The target was an acyl carrier protein from Streptomyces, a member of a family of small helical proteins that carry growing acyl chains between enzymes.

Target sequence: MSNPTHEQLYDRLVAVLQYLHDAPAEQLTPDATYAGLGVDSLTMVEISLRLERELGVEVTDTELSQDLSLAETVRLIESKLSADGPLHQTTA

The starting nanobody, numbered sequentially along its chain: QVQLQESGGGLVQAGGSLRLSCAVSGISISIFDMYWYRQAPGKQRELVAIIRSGHPPLYADSAKGRFTISRDNTKNTVYLQMDNLKPEDTAVYYCNAYRRGEDYWGQGTQVTVSS

A model of the two together, with the target as the first chain:
């Protein structure tokens, strides 16, 4: 399988965040930071864990900080998918 | 079939303690991230504690210093020791086992803390 597109990754991130954090949908914009959205440190860890599990990339606490925006998070994930050469378990 | 069965809830006076258990069958908890959540009436579910193999436990600010998550892989069971309970801890507590593509929930156990 090919890598997810930027838009697919962004939509997945927003869905995860809406599931884990109660914020109005209009606040979930590419420039919004986790600190600006009021996401606490435990919820940040949960976001990291679910992204790692779903996408197969390791995102550390140092990398996924409260100062990061949603768009920056997607770019971080994209960079890791490109560097690791992602493999679908059934095709590669 | 995967089942997560919470127990140990009940009515307790403020300042008291309870120990919740989550007995798991159908999967090995050792390869899952294990969570306790709680949901009070009219509120969103909130994450209370996380335990993962090879990592220290993590806690919500509201639980730090009062709650302890632990696991016994030989019994395939996760625990939440809850000390110095407050009325605001009143909620249904849920056990959750998660890894990619697999998200299992128990039915919950009621904890009620009276003032």
């Amino acid at each position: 399988m090919s890598n997810p597109t930027h838009e697919q990754l962004y939509d997945r991130l927003v869905a995860v965040l809406q599931y884990l954090h109660d914020a109005p949908a209009e606040q979930l914009t590419p420039d919004a930071t986790y600190a600006g959205l009021g996401v606490d440190s435990l919820t940040m860890v949960e976001i990291s864990l679910r992204l790692e599990r779903e996408l197969g990339v390791e995102v550390t606490d140092t990398e996924l900080s409260q100062d990061l925006s949603l768009a920056e998070t997607v770019r971080l994930i994209e960079s890791k998918l490109s560097a690791d050469g992602p493999l679908h378990q059934t095709t590669a | 079939q995967v089942q997560l069965q919470e127990s140990g809830g009940g009515l307790v006076q403020a300042g008291g303690s309870l120990r919740l258990s989550c007995a798991v069958s159908g999967i090995s908890i050792s390869i899952f991230d294990m969570y306790w959540y709680r949901q009070a009436p009219g509120k969103q579910r909130e994450l209370v504690a996380i335990i993962r193999s090879g990592h220290p436990p993590l806690y919500a600010d509201s639980a730090k210093g009062r709650f302890t998550i632990s696991r016994d892989n030989t019994k395939n069971t996760v625990y939440l020791q809850m000390d110095n309970l407050k009325p605001e801890d009143t909620a249904v507590y849920y056990c959750n086992a998660y890894r990619r593509g697999e998200d299992y929930w128990g039915q919950g156990t009621q904890v009620t803390v009276s003032s």

The site was a helical face bearing the target's hydrophobic Leu42 and Leu49 and charged Glu46, Arg50, Arg53 and Glu54. All structures and binding effects here were predicted, not measured, and may be mistaken. Each step edited the incumbent, the best design so far, and only edits that improved on it were carried forward. Edited residues are always the binder's.

## Step 1: Positions 59 and 98

Phenylalanine in place of Tyr59 and glutamate in place of Tyr98 brought a predicted loss in complex formation. Tyr59, in CDR2, had only grazed the target's Leu42. Tyr98, in CDR3, had rested against the target's Arg50 and Arg53 and hydrogen-bonded to its Glu54. The variant could not be placed reliably, perhaps for want of that ring.

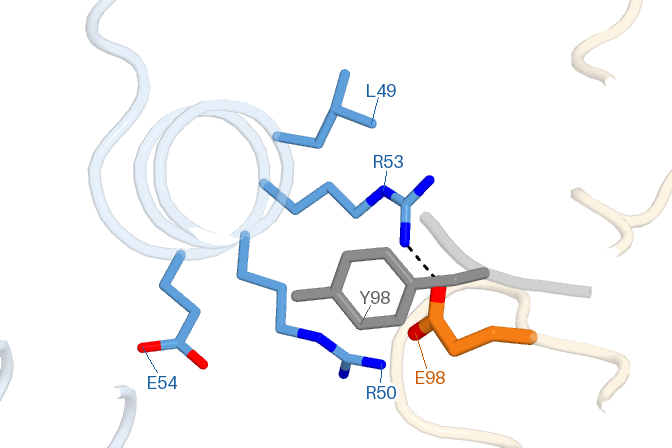
Glutamate in place of Tyr98 near the target's Arg50, Arg53 and Glu54, with the old side chain gray, the new orange and target residues blue. These views use one predicted model apiece and draw its polar contacts as dashes; the description keeps to bonds found in a majority of the models.

## Step 2: Positions 98 and 100

For this binder, isoleucine in place of Tyr98 and tryptophan in place of Arg100 were predicted to hinder binding. Arg100, also in CDR3, had lain against the target's Arg53 and Glu54 and hydrogen-bonded to their backbone. Isoleucine cannot supply Tyr98's side-chain hydrogen bond, but with no dependable model, neither edit could be singled out.

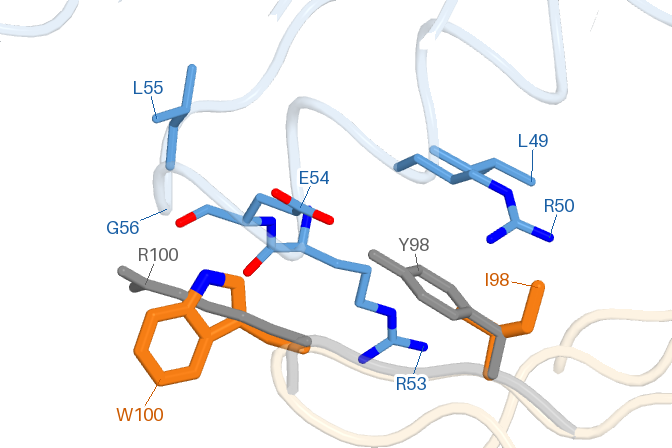
Isoleucine 98 and tryptophan 100, laid onto the earlier pose, near the target's Arg50, Arg53 and Glu54.

## Step 3: Positions 59 and 100

Glycine in place of Tyr59 and serine in place of Arg100 amounted to a roughly neutral change in predicted binding. Gly59 still skimmed the target's Leu42, while Ser100 made no lasting contact. The binder's Tyr35 took over a hydrogen bond to the target's Glu46 from Tyr37, and links to the target's Arg50 and Glu54 lapsed. Neither original side chain appeared indispensable.

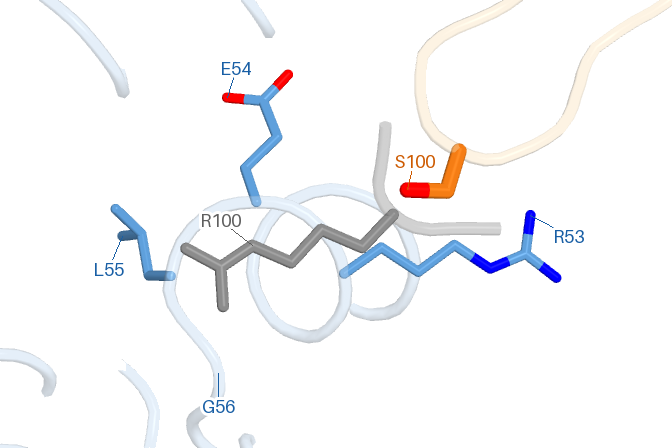
Serine in place of Arg100, with the target's Arg53 and Glu54.

## Step 4: Positions 33, 98 and 99

The variant with glycine in place of Asp33, leucine in place of Tyr98 and alanine in place of Arg99 was modelled as detrimental. Asp33, in CDR1, had formed a salt bridge with the target's Arg53, which Arg99 merely brushed. No clear pose emerged; losing both the bridge and the ring beside that arginine was a plausible cause.

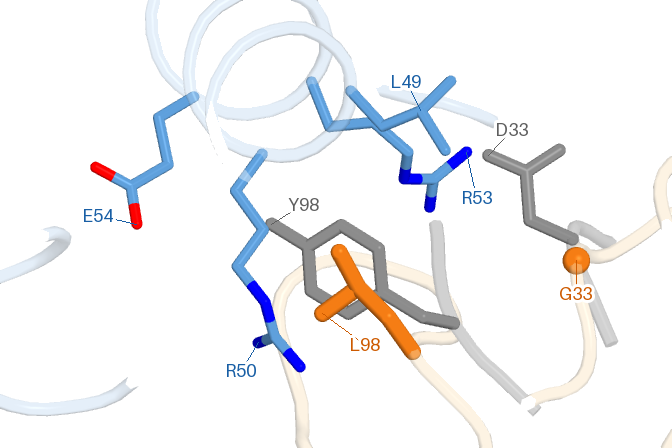
Glycine 33 and leucine 98, with the target's Arg50, Arg53 and Glu54.

## Step 5: Positions 50, 96 and 100

With arginine in place of Ile50, alanine in place of Asn96 and tyrosine in place of Arg100, predicted affinity was compromised. Ile50, in CDR2, had leaned on the target's Leu42, whereas Asn96, in CDR3, scarcely reached its Arg50. A charge beside leucine may have been costly, though the binding arrangement remained uncertain.

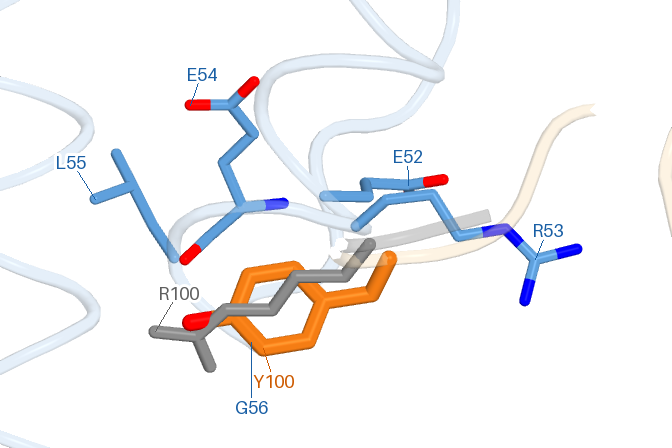
Tyrosine 100, laid onto the earlier pose, near the target's Arg53 and Glu54.

## Step 6: Positions 31, 32 and 59

Valine in place of Ile31, threonine in place of Phe32 and asparagine in place of Tyr59 produced a computed loss in binding. In CDR1, Ile31 had just reached the target's Arg53, and Phe32 had no stable partner. Such marginal contacts, like Tyr59's, did not explain the absence of a credible complex.

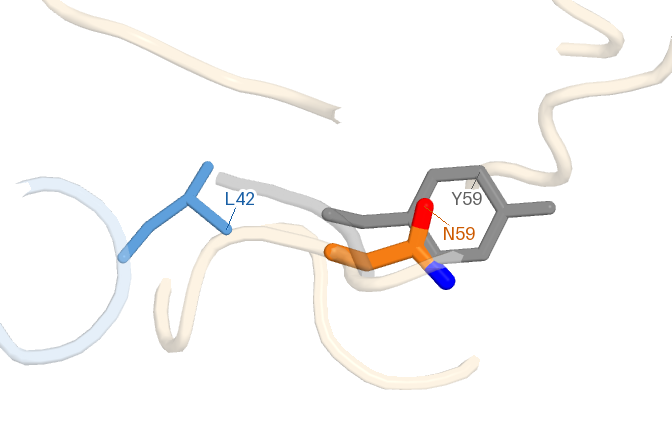
Asparagine in place of Tyr59, with the target's Leu42.

## Step 7: Positions 58 and 59

Valine in place of Leu58 and leucine in place of Tyr59 were expected to hinder binding. Leu58, in CDR2, had lightly touched the target's Leu42 and Val45. Shorter valine might have fallen out of reach, but the model settled on no pose to support this.

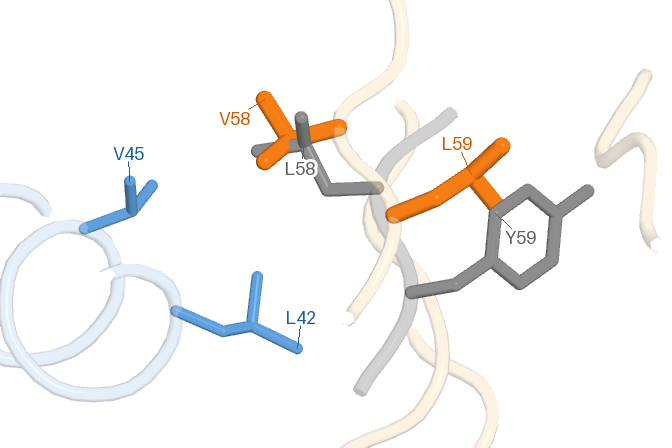
Valine 58 and leucine 59, with the target's Leu42 and Val45.

## Step 8: Positions 32, 50 and 58

Tyrosine in place of Phe32, with valine in place of both Ile50 and Leu58, was a predicted setback. Both valines shortened side chains facing the target's Leu42, possibly thinning the hydrophobic contact. Without a trustworthy structure, the effects could not be separated.

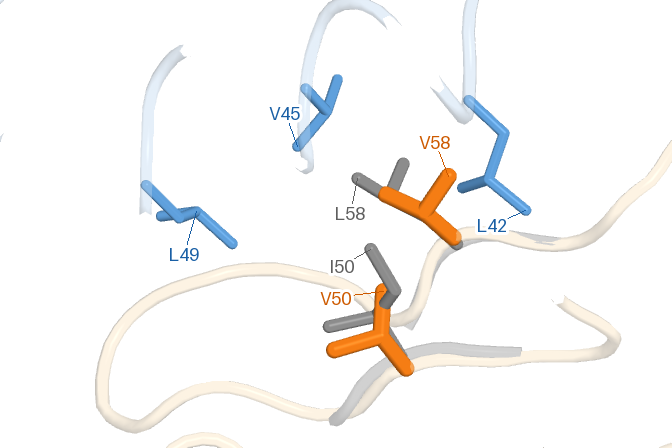
Valines 50 and 58, laid onto the earlier pose, near the target's Leu42, Val45 and Leu49.

## Step 9: Positions 31, 33 and 100

Asparagine in place of Ile31, glutamine in place of Asp33 and tyrosine in place of Arg100 were together computed to be detrimental. All three original residues had met the target's Arg53, and neutral glutamine could not preserve Asp33's salt bridge. That may have mattered, but the new contacts were unresolved.

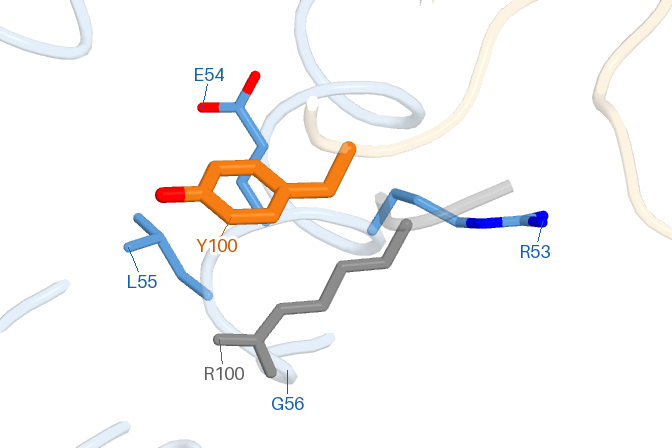
Tyrosine in place of Arg100, with the target's Arg53 and Glu54.

## Step 10: Positions 31, 32 and 55

Serine in place of Ile31, tyrosine in place of Phe32 and lysine in place of His55 lowered predicted affinity. His55, in CDR2, had made no persistent contact, and the other two little or none. The variant found no convincing pose, for reasons the contacts did not reveal.

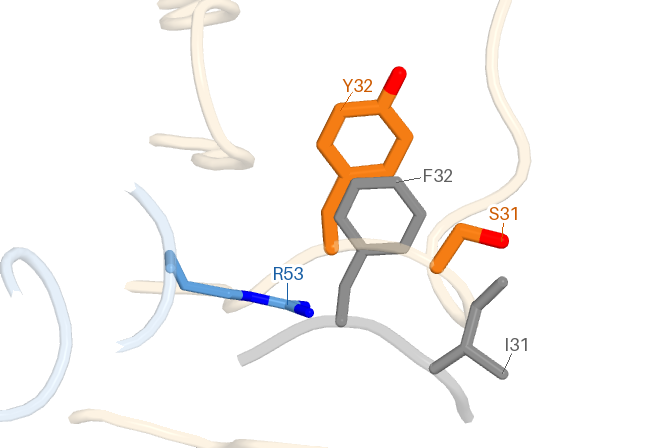
Serine 31 and tyrosine 32, with the target's Arg53.

## Step 11: Positions 50, 55 and 96

Valine in place of Ile50, lysine in place of His55 and tyrosine in place of Asn96 gave a predicted gain in complex formation. The binder shifted, and Lys55 formed a salt bridge with the target's Asp61. So did the binder's Arg52, which left the target's Leu49, while the binder's Tyr35 moved onto that leucine. Val50 only grazed the target's Leu42 and Val45, and Tyr96 its Leu49 and Arg53.

Asp33 lost its salt bridge, but two positive charges around an exposed carboxylate plausibly compensated. Val50 and Lys55 had each appeared in a poorer variant, so the credit belonged to the combination. This design became the incumbent.

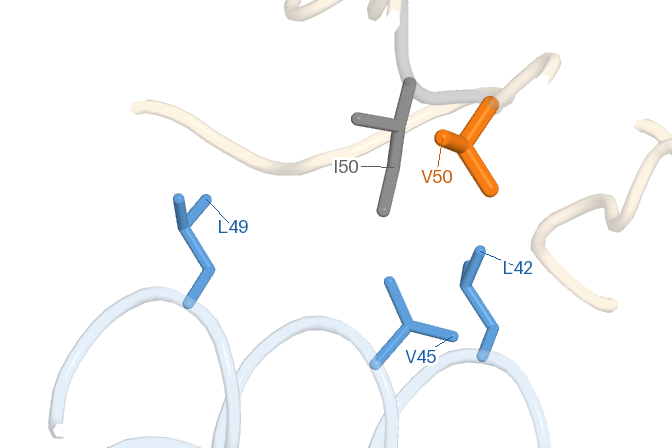
Valine in place of Ile50, with the target's Leu42, Val45 and Leu49.

## Step 12: Positions 55 and 96

Valine in place of Lys55 and asparagine in place of Tyr96 were predicted to hinder binding severely. The edits removed a charge paired with the target's Asp61 and a ring near its Leu49. No reliable pose remained, suggesting that at least one supported the shifted arrangement.

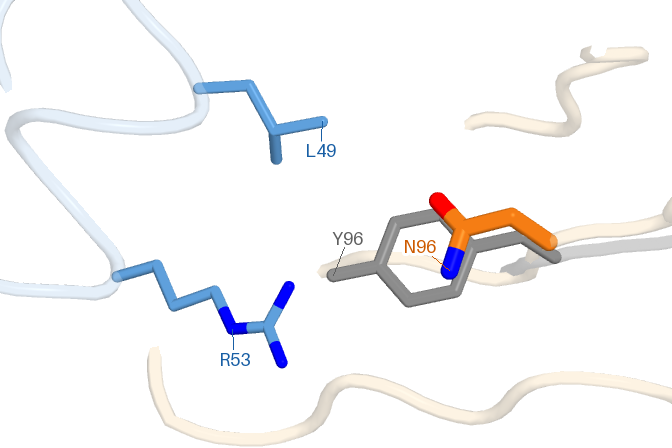
Asparagine in place of Tyr96, with the target's Leu49 and Arg53.

## Step 13: Positions 35, 98 and 100

Histidine in place of Tyr35, glutamate in place of Tyr98 and tyrosine in place of Arg100 made a large predicted setback. In the incumbent, Tyr35 of CDR1 and Tyr98 both covered the target's Leu49, and Tyr98 also met its Arg53 and hydrogen-bonded to its Glu52. The variant's placement was uncertain, but more polar groups probably suited the leucine poorly, and glutamate could have repelled Glu52.

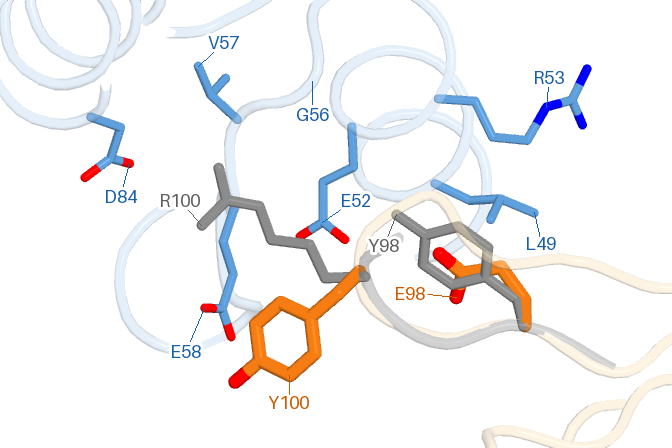
Glutamate 98 and tyrosine 100, laid onto the earlier pose, near the target's Leu49, Glu52, Arg53 and Gly56.

## Step 14: Positions 96 and 100

The variant with phenylalanine in place of Tyr96 and histidine in place of Arg100 was modelled as detrimental. The pose moved, and neither new residue kept a stable contact. Tyr96's light touch on the target's Leu49 and Arg53 disappeared, as did Arg100's hydrogen bond to the backbone of its Gly56; either loss could have contributed.

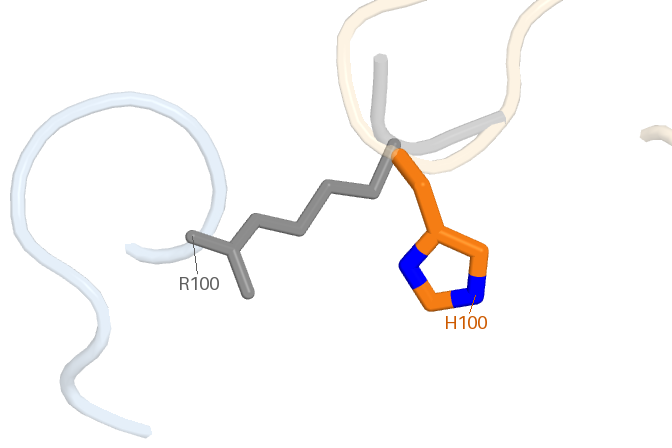
Histidine in place of Arg100, with the old binder laid onto the new pose and no target residue close enough to draw.

## Step 15: Positions 52 and 100

With tyrosine in place of Arg52 and asparagine in place of Arg100, predicted affinity was badly compromised. Arg52, in CDR2, had lain against the target's Val45 while pairing with its Asp61. Tyrosine offers bulk but no charge, a possible reason the complex could not be modelled with confidence, although Arg100 was lost too.

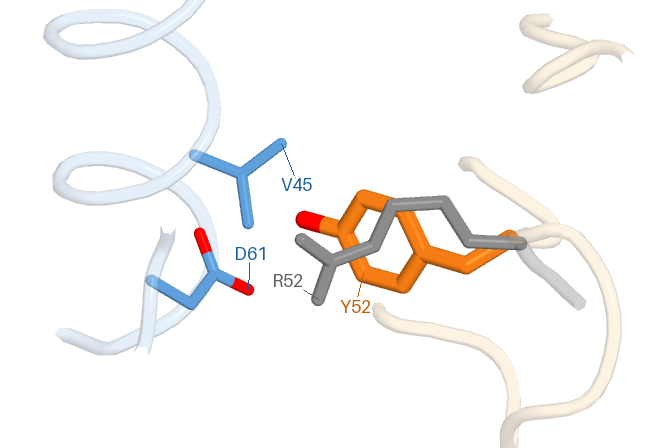
Tyrosine 52, laid onto the earlier pose, near the target's Val45 and Asp61.

## Step 16: Positions 35 and 100

Phenylalanine in place of Tyr35 and tyrosine in place of Arg100 yielded a large predicted gain in complex formation. Phe35 kept the contact with the target's Leu49 and added Val45, a nonpolar pair suited to a ring without a hydroxyl. Tyr100 retained the hydrogen bond to the backbone of the target's Gly56 and spread across that residue, Glu52, Val57 and Glu58.

Broader packing probably explained the gain, though neither edit was tested alone, and Tyr100 had earlier accompanied losses in other combinations. Both edits entered the new incumbent.

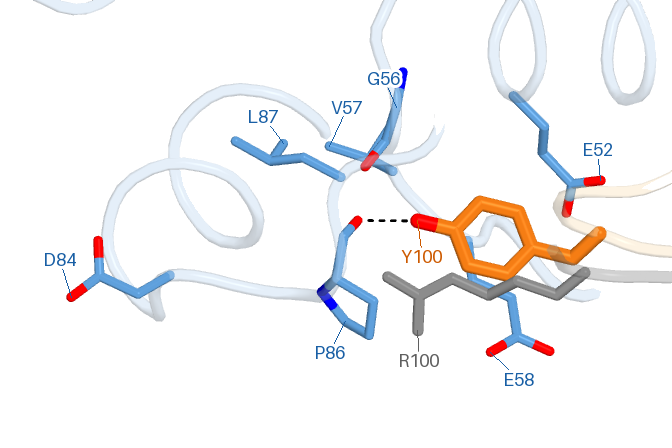
Tyrosine in place of Arg100, with the target's Glu52, Gly56, Val57 and Glu58.

## Step 17: Positions 35, 59 and 96

Tryptophan in place of Phe35, leucine in place of Tyr59 and arginine in place of Tyr96 were expected to hinder binding greatly. Phe35 and Tyr96 had both rested on the target's Leu49, while Tyr59 remained peripheral. Tryptophan may have crowded that patch, or arginine brought a charge too near the target's Arg53; no firm pose was available to decide.

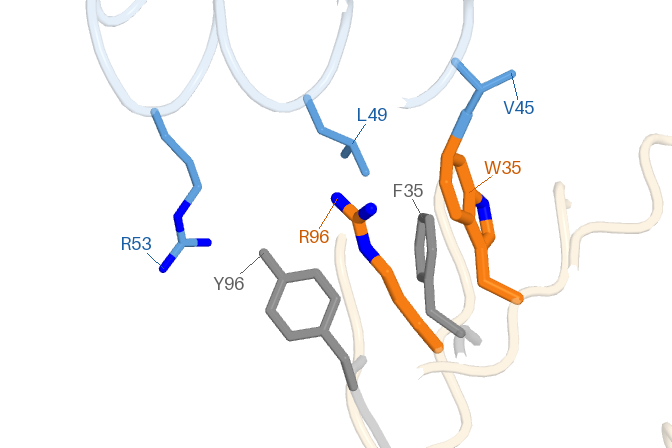
Tryptophan 35 and arginine 96, with the target's Val45, Leu49 and Arg53.

## What the target favored

The best design came from step 16 and carried Phe35, Val50, Lys55, Tyr96 and Tyr100. It was predicted to bind far better than the start, with moderate confidence in its interface.

Final sequence: QVQLQESGGGLVQAGGSLRLSCAVSGISISIFDMFWYRQAPGKQRELVAVIRSGKPPLYADSAKGRFTISRDNTKNTVYLQMDNLKPEDTAVYYCYAYRYGEDYWGQGTQVTVSS

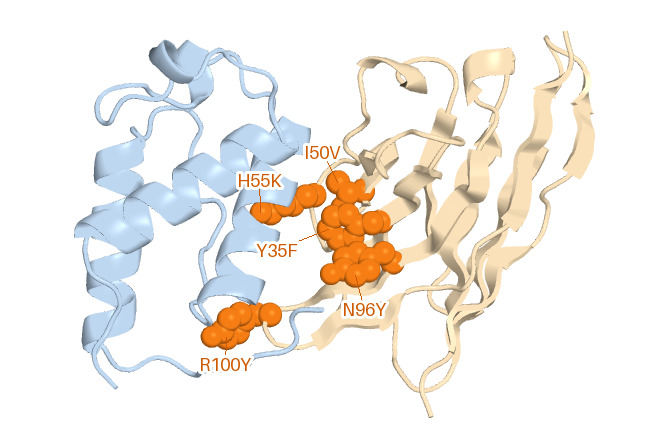
The final complex, with the target pale blue, the binder pale orange and side chains differing from the start as orange spheres.

The predictions favored aromatic cover for the target's Leu49 from binder positions 35, 96 and 98, with phenylalanine at 35 also reaching Val45. Tyrosine suited 98 and 100, where it both packed and hydrogen-bonded, to the target's Glu52 and Gly56 backbone respectively. Positive side chains at 52 and 55 complemented the target's Asp61, and the binder's Asp103 paired with its Arg53. The binder's Leu47 and Leu58 covered the target's Leu42, and framework Tyr37 hydrogen-bonded to its Glu46. The binder's own Asp61 remained near the target's Asp40, an untested possible repulsion.

Since edits always came in groups, the warnings were inferences. The predictions disfavored variants that replaced Tyr98, removed a positive charge facing the target's Asp61, or put histidine, tryptophan or arginine in place of the rings over its Leu49.